# Side-chain edits in a minibinder against a DUF5689 protein

The site on this DUF5689 domain-containing protein from Bacteroidota poses a mixed chemical problem. Leucine and tyrosine side chains lie among arginines, aspartates and exposed loop backbone, so a binder must cover nonpolar surface while accommodating the polar groups beside it. All structures and binding effects described here are computed, and none comes from experiment.

Target sequence: MKKLWFAGLLLAAIGSACKKDVHTAPASYIEASINGVRVQFDTLVTALVDSSVQLIELSAYKGVPGMDTLIYSGGYQQTLSDFILLRIGYAHGNPVAAGARSDTALLRKDLALLYYGQYLNFTNQPNYDIYLDYPFSQVKATVTSVANNVIQGTFQGTIFAQSNTNNSVVIKDGRFRVKL

Starting 66-residue minibinder: SEAEEIAELLRAIKGDPLLFDTIVLKILDEYSDDIEKLEVVKDVAKEAGAEKNEELVERKIKEIKS

Folding the sequences together gives this model.
């Protein structure tokens, strides 16, 4: 099961690896303080629309020196670093709109979900400890701008390891700027 | 039954939390008035330890009954 989830992120990574390396500012990124440490997720920054559930998935990895070695070892393209994933809801039949969102919203347009993948080790398949939303997570996100094919905003929350719900990451001062 | 098929699907994917979340959200949209199916989804979410999904489904059920 974790393989299917990772495979989806891997496909997004392949698409990003072909970018022209255009250095026009500003570049796409996701960043946050994770348990008090500021982390930049500026590698393979991707926005994917999942219209089956009216979510836009914003994802990125930490910078990984030697990214170009992932596809050539063992015949798999694997991203060997922590990742962050933010799912932003929108109304059926409408573009994503600015506004506040939370993980307790019943309306899709008001929903946000937050995930963090902690890379554990490398094998034939990447191993991640996945942190995800819990009833007490209080995930909040605000879309501050959707303009010029770029979505921007902020996020925060406390999320818990699927492997052991006593393990958590506190995510504060999250910011994103992602080209759609 | 369709309820049994939904339960089997969720059990099969419980180790993939992103997919599990996606399927639960889809069920909440497609079966928004079907308490029987929603009760099954709630029970499977509880069984899977997916407390957030269990809570979301329970809130939907309460909304229908109110």
């Amino acid at each position: 099961m974790k393989k299917l989830w990772f495979a989806g992120l891997l496909l997004a990574a392949i698409g990003s690896a072909c970018k022209k390396d255009v250095h026009t500012a500003p570049a796409s990124y996701i960043e946050a303080s994770i348990n008090g440490v500021r982390v930049q997720f500026d590698t393979l920054v991707t926005a994917l629309v999942d219209s089956s559930v009216q979510l836009i998935e914003l994802s990125a990895y930490k910078g990984v020196p030697g990214m170009d070695t992932l596809i050539y070892s063992g015949g798999y393209q694997q991203t060997l670093s922590d990742f962050i994933l933010l799912r932003i809801g929108y109304a059926h039949g409408n573009p994503v709109a600015a506004g506040a969102r939370s993980d307790t919203a019943l309306l899709r347009k008001d929903l946000a979900l937050l995930y963090y993948g902690q890379y554990l080790n490398f094998t034939n398949q990447p191993n991640y400890d996945i942190y995800l939303d819990y009833p007490f997570s209080q995930v909040k996100a605000t879309v501050t701008s959707v303009a010029n094919n770029v979505i921007q905003g902020t996020f925060q929350g406390t999320i818990f390891a699927q492997s052991n719900t006593n393990n958590s990451v506190v995510i504060k001062d999250g910011r994103f700027r992602v080209k759609l | 039954s369709e309820a049994e098929e939904i339960a089997e699907l969720l059990r099969a994917i419980k180790g993939d939390p992103l997919l599990f979340d996606t399927i639960v959200l889809k069920i909440l949209d497609e079966y928004s008035d079907d308490i029987e199916k929603l009760e099954v989804v709630k029970d499977v979410a509880k069984e899977a330890g997916a407390e957030k999904n269990e809570e979301l489904v329970e809130r939907k059920i309460k909304e229908i009954k109110s």

The binder uses mainly helices 2 and 4. On helix 2, Pro17, Leu18, Asp21, Thr22, Leu25 and Asp29 span a surface that includes target Leu85, Arg87, Arg108, Tyr115 and Ile130. On helix 4, Glu51, Lys52 and Arg59 meet the target loops Asp103–Leu106 and Asp133–Pro135. Each mutant is made from the running best and compared with it.

## K26R

K26R is computed to be favorable. On binder helix 2, Lys26 only grazes target Ser52 and Val53, whereas Arg26 hydrogen-bonds to the serine and rests against the valine. Binder Leu18 also gains contact with target Arg87. The broad guanidinium group probably reaches a partner that lysine engages poorly. The edit is carried forward.

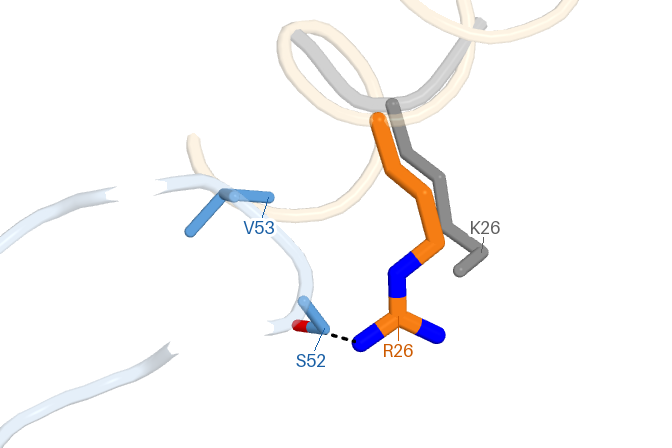
K26R beside target Ser52 and Val53, with the old side chain in gray, the new one in orange and target residues in blue. Throughout, dashed lines are the polar contacts of just the one model drawn; the discussion ignores those that don't recur across predictions.

## D29G and K52S

Together, D29G and K52S are computed to be strongly unfavorable. In the running best, binder Asp29 forms a salt bridge with target Arg108, while binder Lys52 pairs with target Asp103 and lies along Asp133, Tyr134 and Pro135. The mutant cannot be placed reliably on the target. Losing charge pairs on both helices is a plausible cause, and glycine may also loosen helix 2, but the effects cannot be separated. Neither edit is kept.

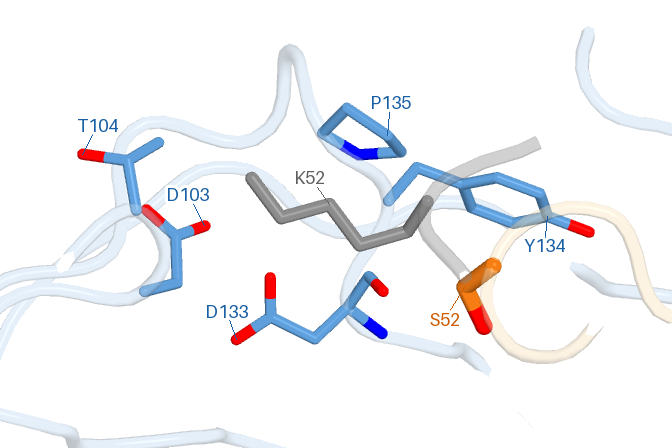
K52S with target Asp103, Thr104, Asp133, Tyr134 and Pro135.

## K52R and L56Y

The mutant carrying K52R and L56Y is computed to be strongly favorable. On binder helix 4, Arg52 forms a salt bridge with target Asp133 in place of lysine's bridge to Asp103, and touches target Leu113 and Tyr134. Where Leu56 scarcely reached the target, Tyr56 lies against target Ala105 and Leu106 and hydrogen-bonds to the Ala105 backbone.

Binder Lys60 also engages target Leu106, although binder Asp21 now sits near the like charge of target Asp133. Tyrosine plausibly suits this loop by offering both a ring and a hydroxyl, but this mutant alone cannot assign the credit. Both edits join the running best.

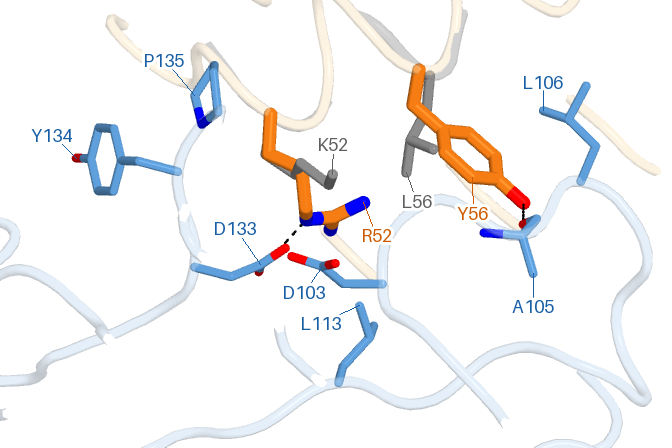
K52R and L56Y among target Asp103, Ala105, Leu106, Leu113, Asp133 and Tyr134.

## D21E

The computed effect of D21E is strongly unfavorable. On binder helix 2, Glu21 keeps aspartate's hydrogen bond to target Tyr115 and adds a salt bridge with target Arg87 and contact with Leu113. However, the binder shifts: its Leu18 loses a backbone hydrogen bond to target Arg87, and its Leu25 leaves target Leu111. The extra methylene seems to win local contacts at the expense of the wider fit. Asp21 stays.

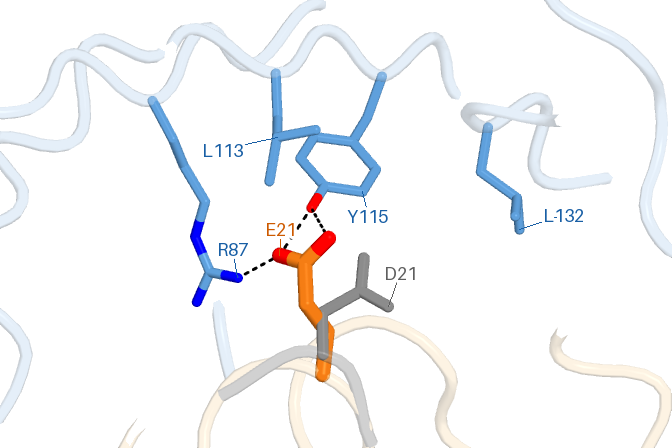
D21E with target Arg87, Leu113, Tyr115 and Leu132.

## L25F and Y56L

Combining L25F with Y56L is computed to be strongly unfavorable. Binder Leu25 had rested against target Arg108 and Leu111, and binder Tyr56 against target Ala105 and Leu106. No dependable arrangement emerges for the mutant, so its contacts are unknown. A bulkier residue on helix 2, the loss of tyrosine on helix 4, or both could be responsible. The pair is discarded.

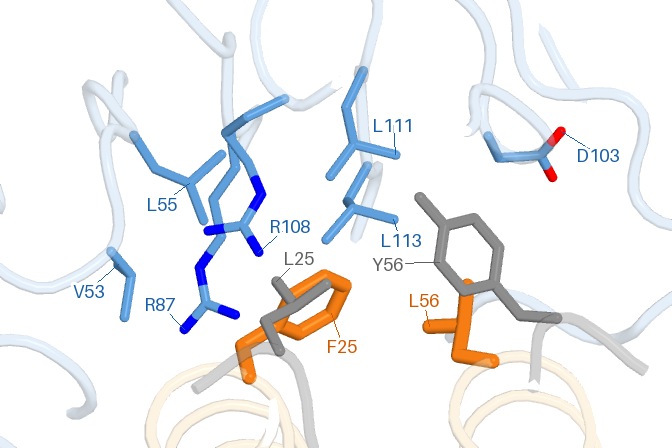
L25F and Y56L with target Val53, Asp103, Arg108, Leu111 and Leu113.

## Y56L

On its own, Y56L is computed to be strongly unfavorable. Binder Leu56 merely brushes target Asp103 and Ala105 and has no hydroxyl to offer the loop backbone. Helix 2 also loses its Leu18 hydrogen bond to target Arg87 and its Leu25 contact with target Leu111. Because binder Arg52 remains, this reversal isolates Tyr56 as a major contributor to the earlier predicted gain. The tyrosine is retained.

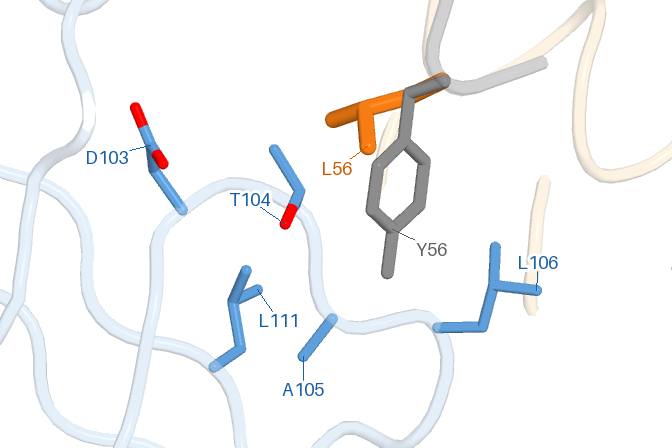
Y56L beside target Asp103, Thr104, Ala105, Leu106 and Leu111.

## L18V

L18V is computed to be favorable. Like leucine, binder Val18 contacts target Leu85 and Tyr115 and keeps the backbone hydrogen bond to target Arg87, but it touches target Gly8 instead of Phe6. Neighboring binder Leu19 gains contact with target Ala7. A more compact nonpolar group may let the start of helix 2 settle better against the target's N-terminal segment. This mutant becomes the running best.

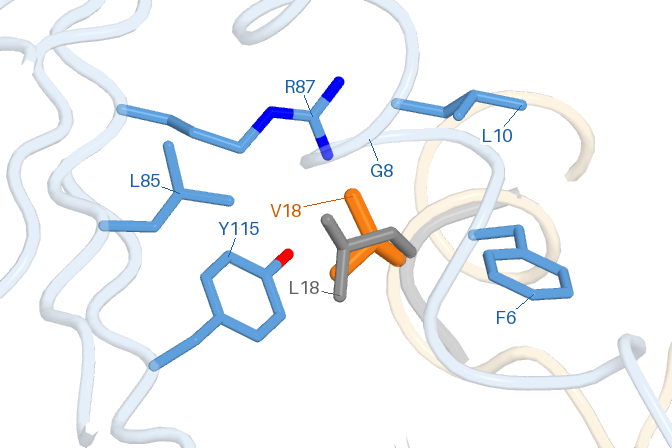
L18V among target Phe6, Gly8, Leu85, Arg87 and Tyr115.

## D16N and Y56I

D16N with Y56I gives a strongly unfavorable computed result. Asp16, in the binder loop before helix 2, had touched target Leu4, but neither Asn16 nor Ile56 holds a stable contact. The binder moves, and its Lys60 disengages from target Leu106. Isoleucine, like leucine, lacks tyrosine's reach and hydroxyl, which could explain much of the loss, though D16N may contribute. Both edits are dropped.

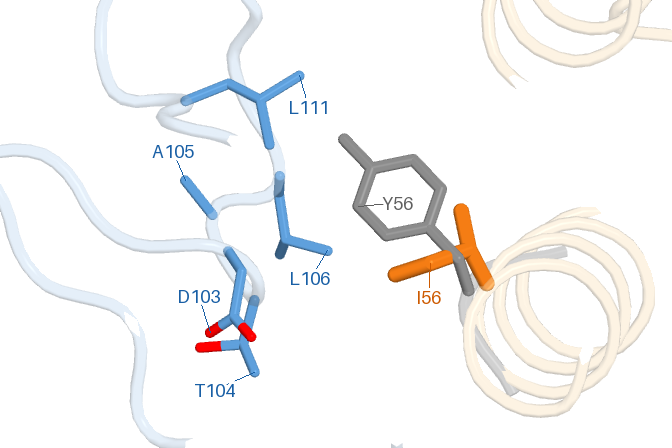
Y56I with target Asp103, Thr104, Ala105, Leu106 and Leu111.

## D21I

The D21I mutant is computed to be strongly unfavorable. Isoleucine removes the negative charge near target Asp133, but it cannot reproduce the hydrogen bond from binder Asp21 to target Tyr115, and no trustworthy complex is obtained. That polar interaction may be worth more than relief from the nearby repulsion. The running best is unchanged.

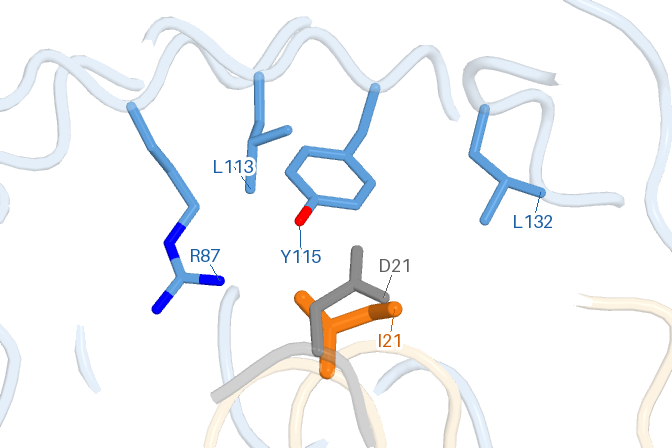
D21I laid onto the earlier design's pose, with target Arg87, Leu113, Tyr115 and Leu132.

## P17L and V18D

Made together, P17L and V18D are computed to be strongly unfavorable. Binder Pro17 had contacted target Ile130 and Gln162, and binder Val18 had covered target Leu85 and Tyr115. The mutant's placement is uncertain. Burying a carboxylate on that largely nonpolar patch is probably costly, and replacing proline may alter the start of helix 2, but neither effect is isolated. Neither edit is adopted.

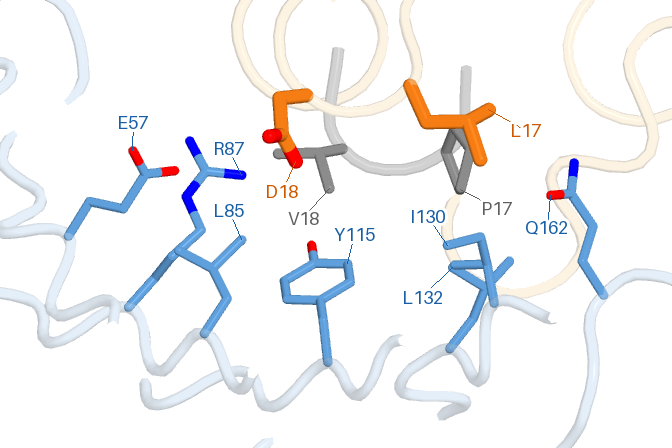
V18D and P17L with target Leu85, Arg87, Tyr115, Ile130 and Gln162.

## D21L

D21L is computed to be strongly unfavorable. Leucine cannot supply the hydrogen bond to target Tyr115, and the binder again finds no reliable position. Since leucine suits helices well, isoleucine's β-branching is unlikely to be the whole explanation for D21I. Taken with D21E, these results suggest that binder position 21 needs both polarity and short reach. Aspartate remains.

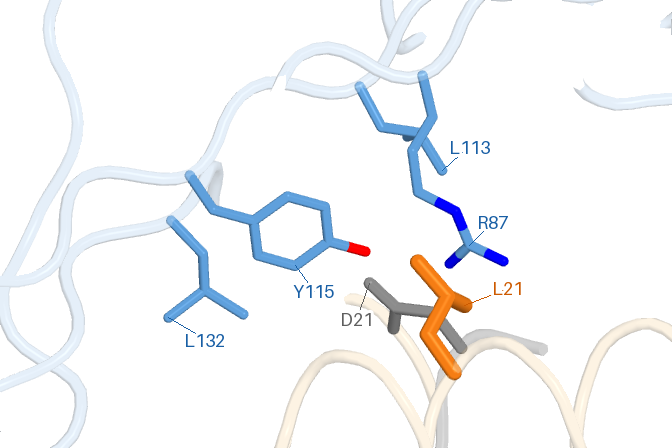
D21L beside target Arg87, Leu113, Tyr115 and Leu132.

## P17G and L25Y

For P17G with L25Y, the computed outcome is strongly unfavorable. Binder Gly17 makes a backbone hydrogen bond to target Gln162 but gives up proline's contact with target Ile130. Binder Tyr25 meets the same target residues as leucine did (Val53, Arg108 and Leu111), while binder Thr22 loses target Val53. Added flexibility at position 17 or added bulk at position 25 may disturb helix 2. The pair is not carried forward.

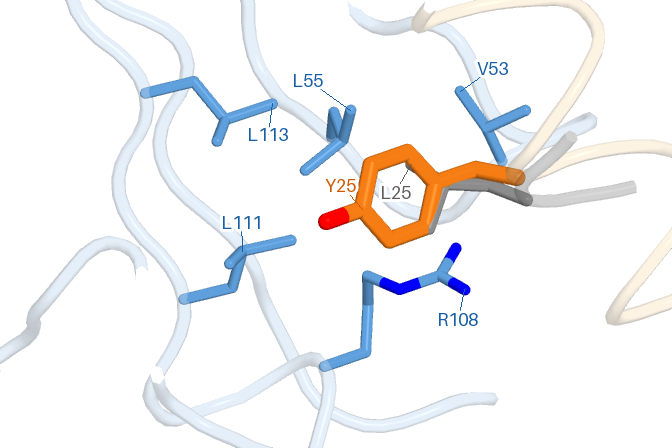
L25Y among target Val53, Leu55, Arg108, Leu111 and Leu113.

## E63D

E63D is computed to be about neutral. Near the end of binder helix 4, Glu63 only skims target Leu106, and the shorter Asp63 makes no lasting contact. A peripheral position plausibly tolerates an edit that preserves its charge. The running best keeps Glu63.

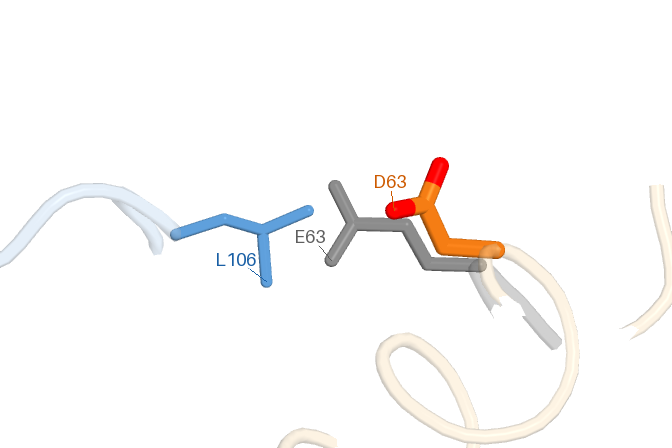
E63D near target Leu106.

## D16S

The D16S edit is computed to be unfavorable. Binder Ser16 loses aspartate's contact with target Leu4, and on helix 4 binder Tyr56 loses its hydrogen bond and packing with target Ala105. Asp16 may help orient the binder, although the contacts do not show how the effect would travel that far. The edit is set aside.

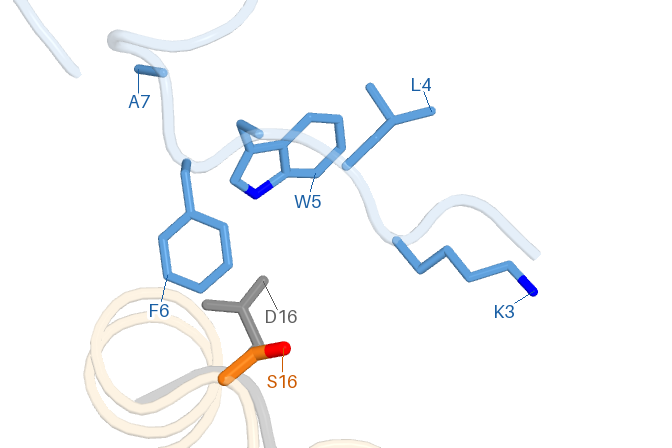
D16S beside target Lys3, Leu4, Trp5, Phe6 and Ala7.

## R52K

R52K leaves the computed result essentially unchanged. Binder Lys52 keeps the salt bridge to target Asp133, although it lacks arginine's contacts with target Asp103 and Tyr134. With binder Tyr56 present, either cation appears adequate, which supports tyrosine as the main source of the gain from K52R and L56Y. Arg52 stays in the running best.

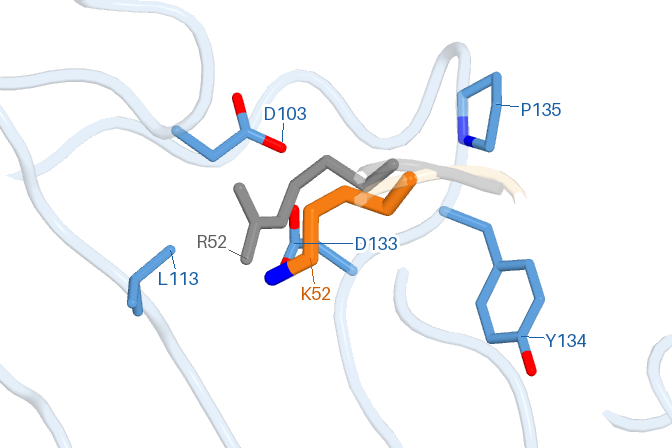
R52K with target Asp103, Leu113, Asp133, Tyr134 and Pro135.

## D16M and P17S

The pairing of D16M and P17S is computed to be strongly unfavorable. Binder Met16 does not maintain contact with target Leu4. Binder Ser17 hydrogen-bonds to target Gln162 but no longer covers target Ile130. The new polar contact apparently cannot make up for lost packing or rigidity at the entrance to helix 2, though each edit's share is unknown. Neither is kept.

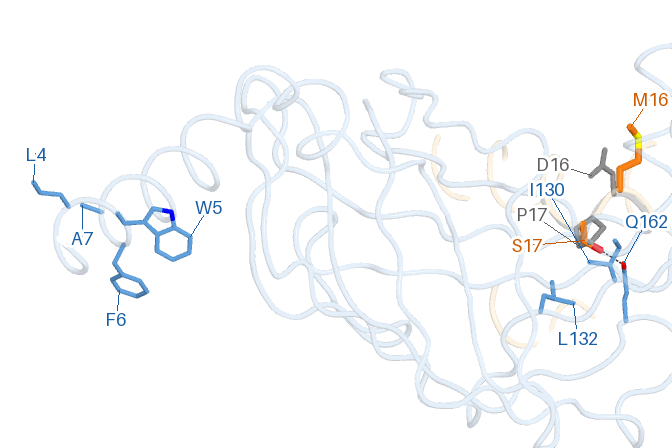
P17S and D16M with target Leu4, Trp5, Ile130 and Gln162.

## The design with L18V, K26R, K52R and L56Y

The best design overall carries L18V, K26R, K52R and L56Y. It is computed to be strongly favorable relative to the start, and its interface is predicted with confidence.

Final sequence: SEAEEIAELLRAIKGDPVLFDTIVLRILDEYSDDIEKLEVVKDVAKEAGAERNEEYVERKIKEIKS

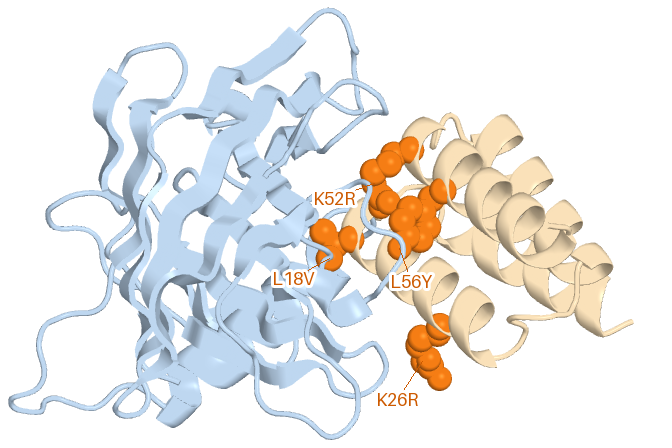
The whole final complex, with the target in pale blue, the binder in pale orange and side chains that differ from the start as orange spheres.

## What the predictions favor

On binder helix 4, the predictions favor tyrosine at position 56, where it covers target Ala105 and Leu106 and hydrogen-bonds to the loop backbone. At binder position 52, arginine and lysine serve about equally opposite target Asp133, and the outlying position 63 accepts either acid.

On and just before helix 2, they favor aspartate at position 21 facing target Tyr115, compact valine at 18 against target Leu85, and aspartate over serine at 16. Arginine is preferred to lysine at 26, although its hydrogen bond to target Ser52 does not persist in the final model. Binder Pro17, Leu25 and Asp29 appear worth preserving, with less certainty because they change only in paired edits.

The edits to avoid are aliphatic replacements at binder position 56, longer or nonpolar side chains at 21, and probably a charge at 18. An added salt bridge or hydrogen bond does not ensure better predicted binding, and this site seems to reward side chains that keep both helices seated together.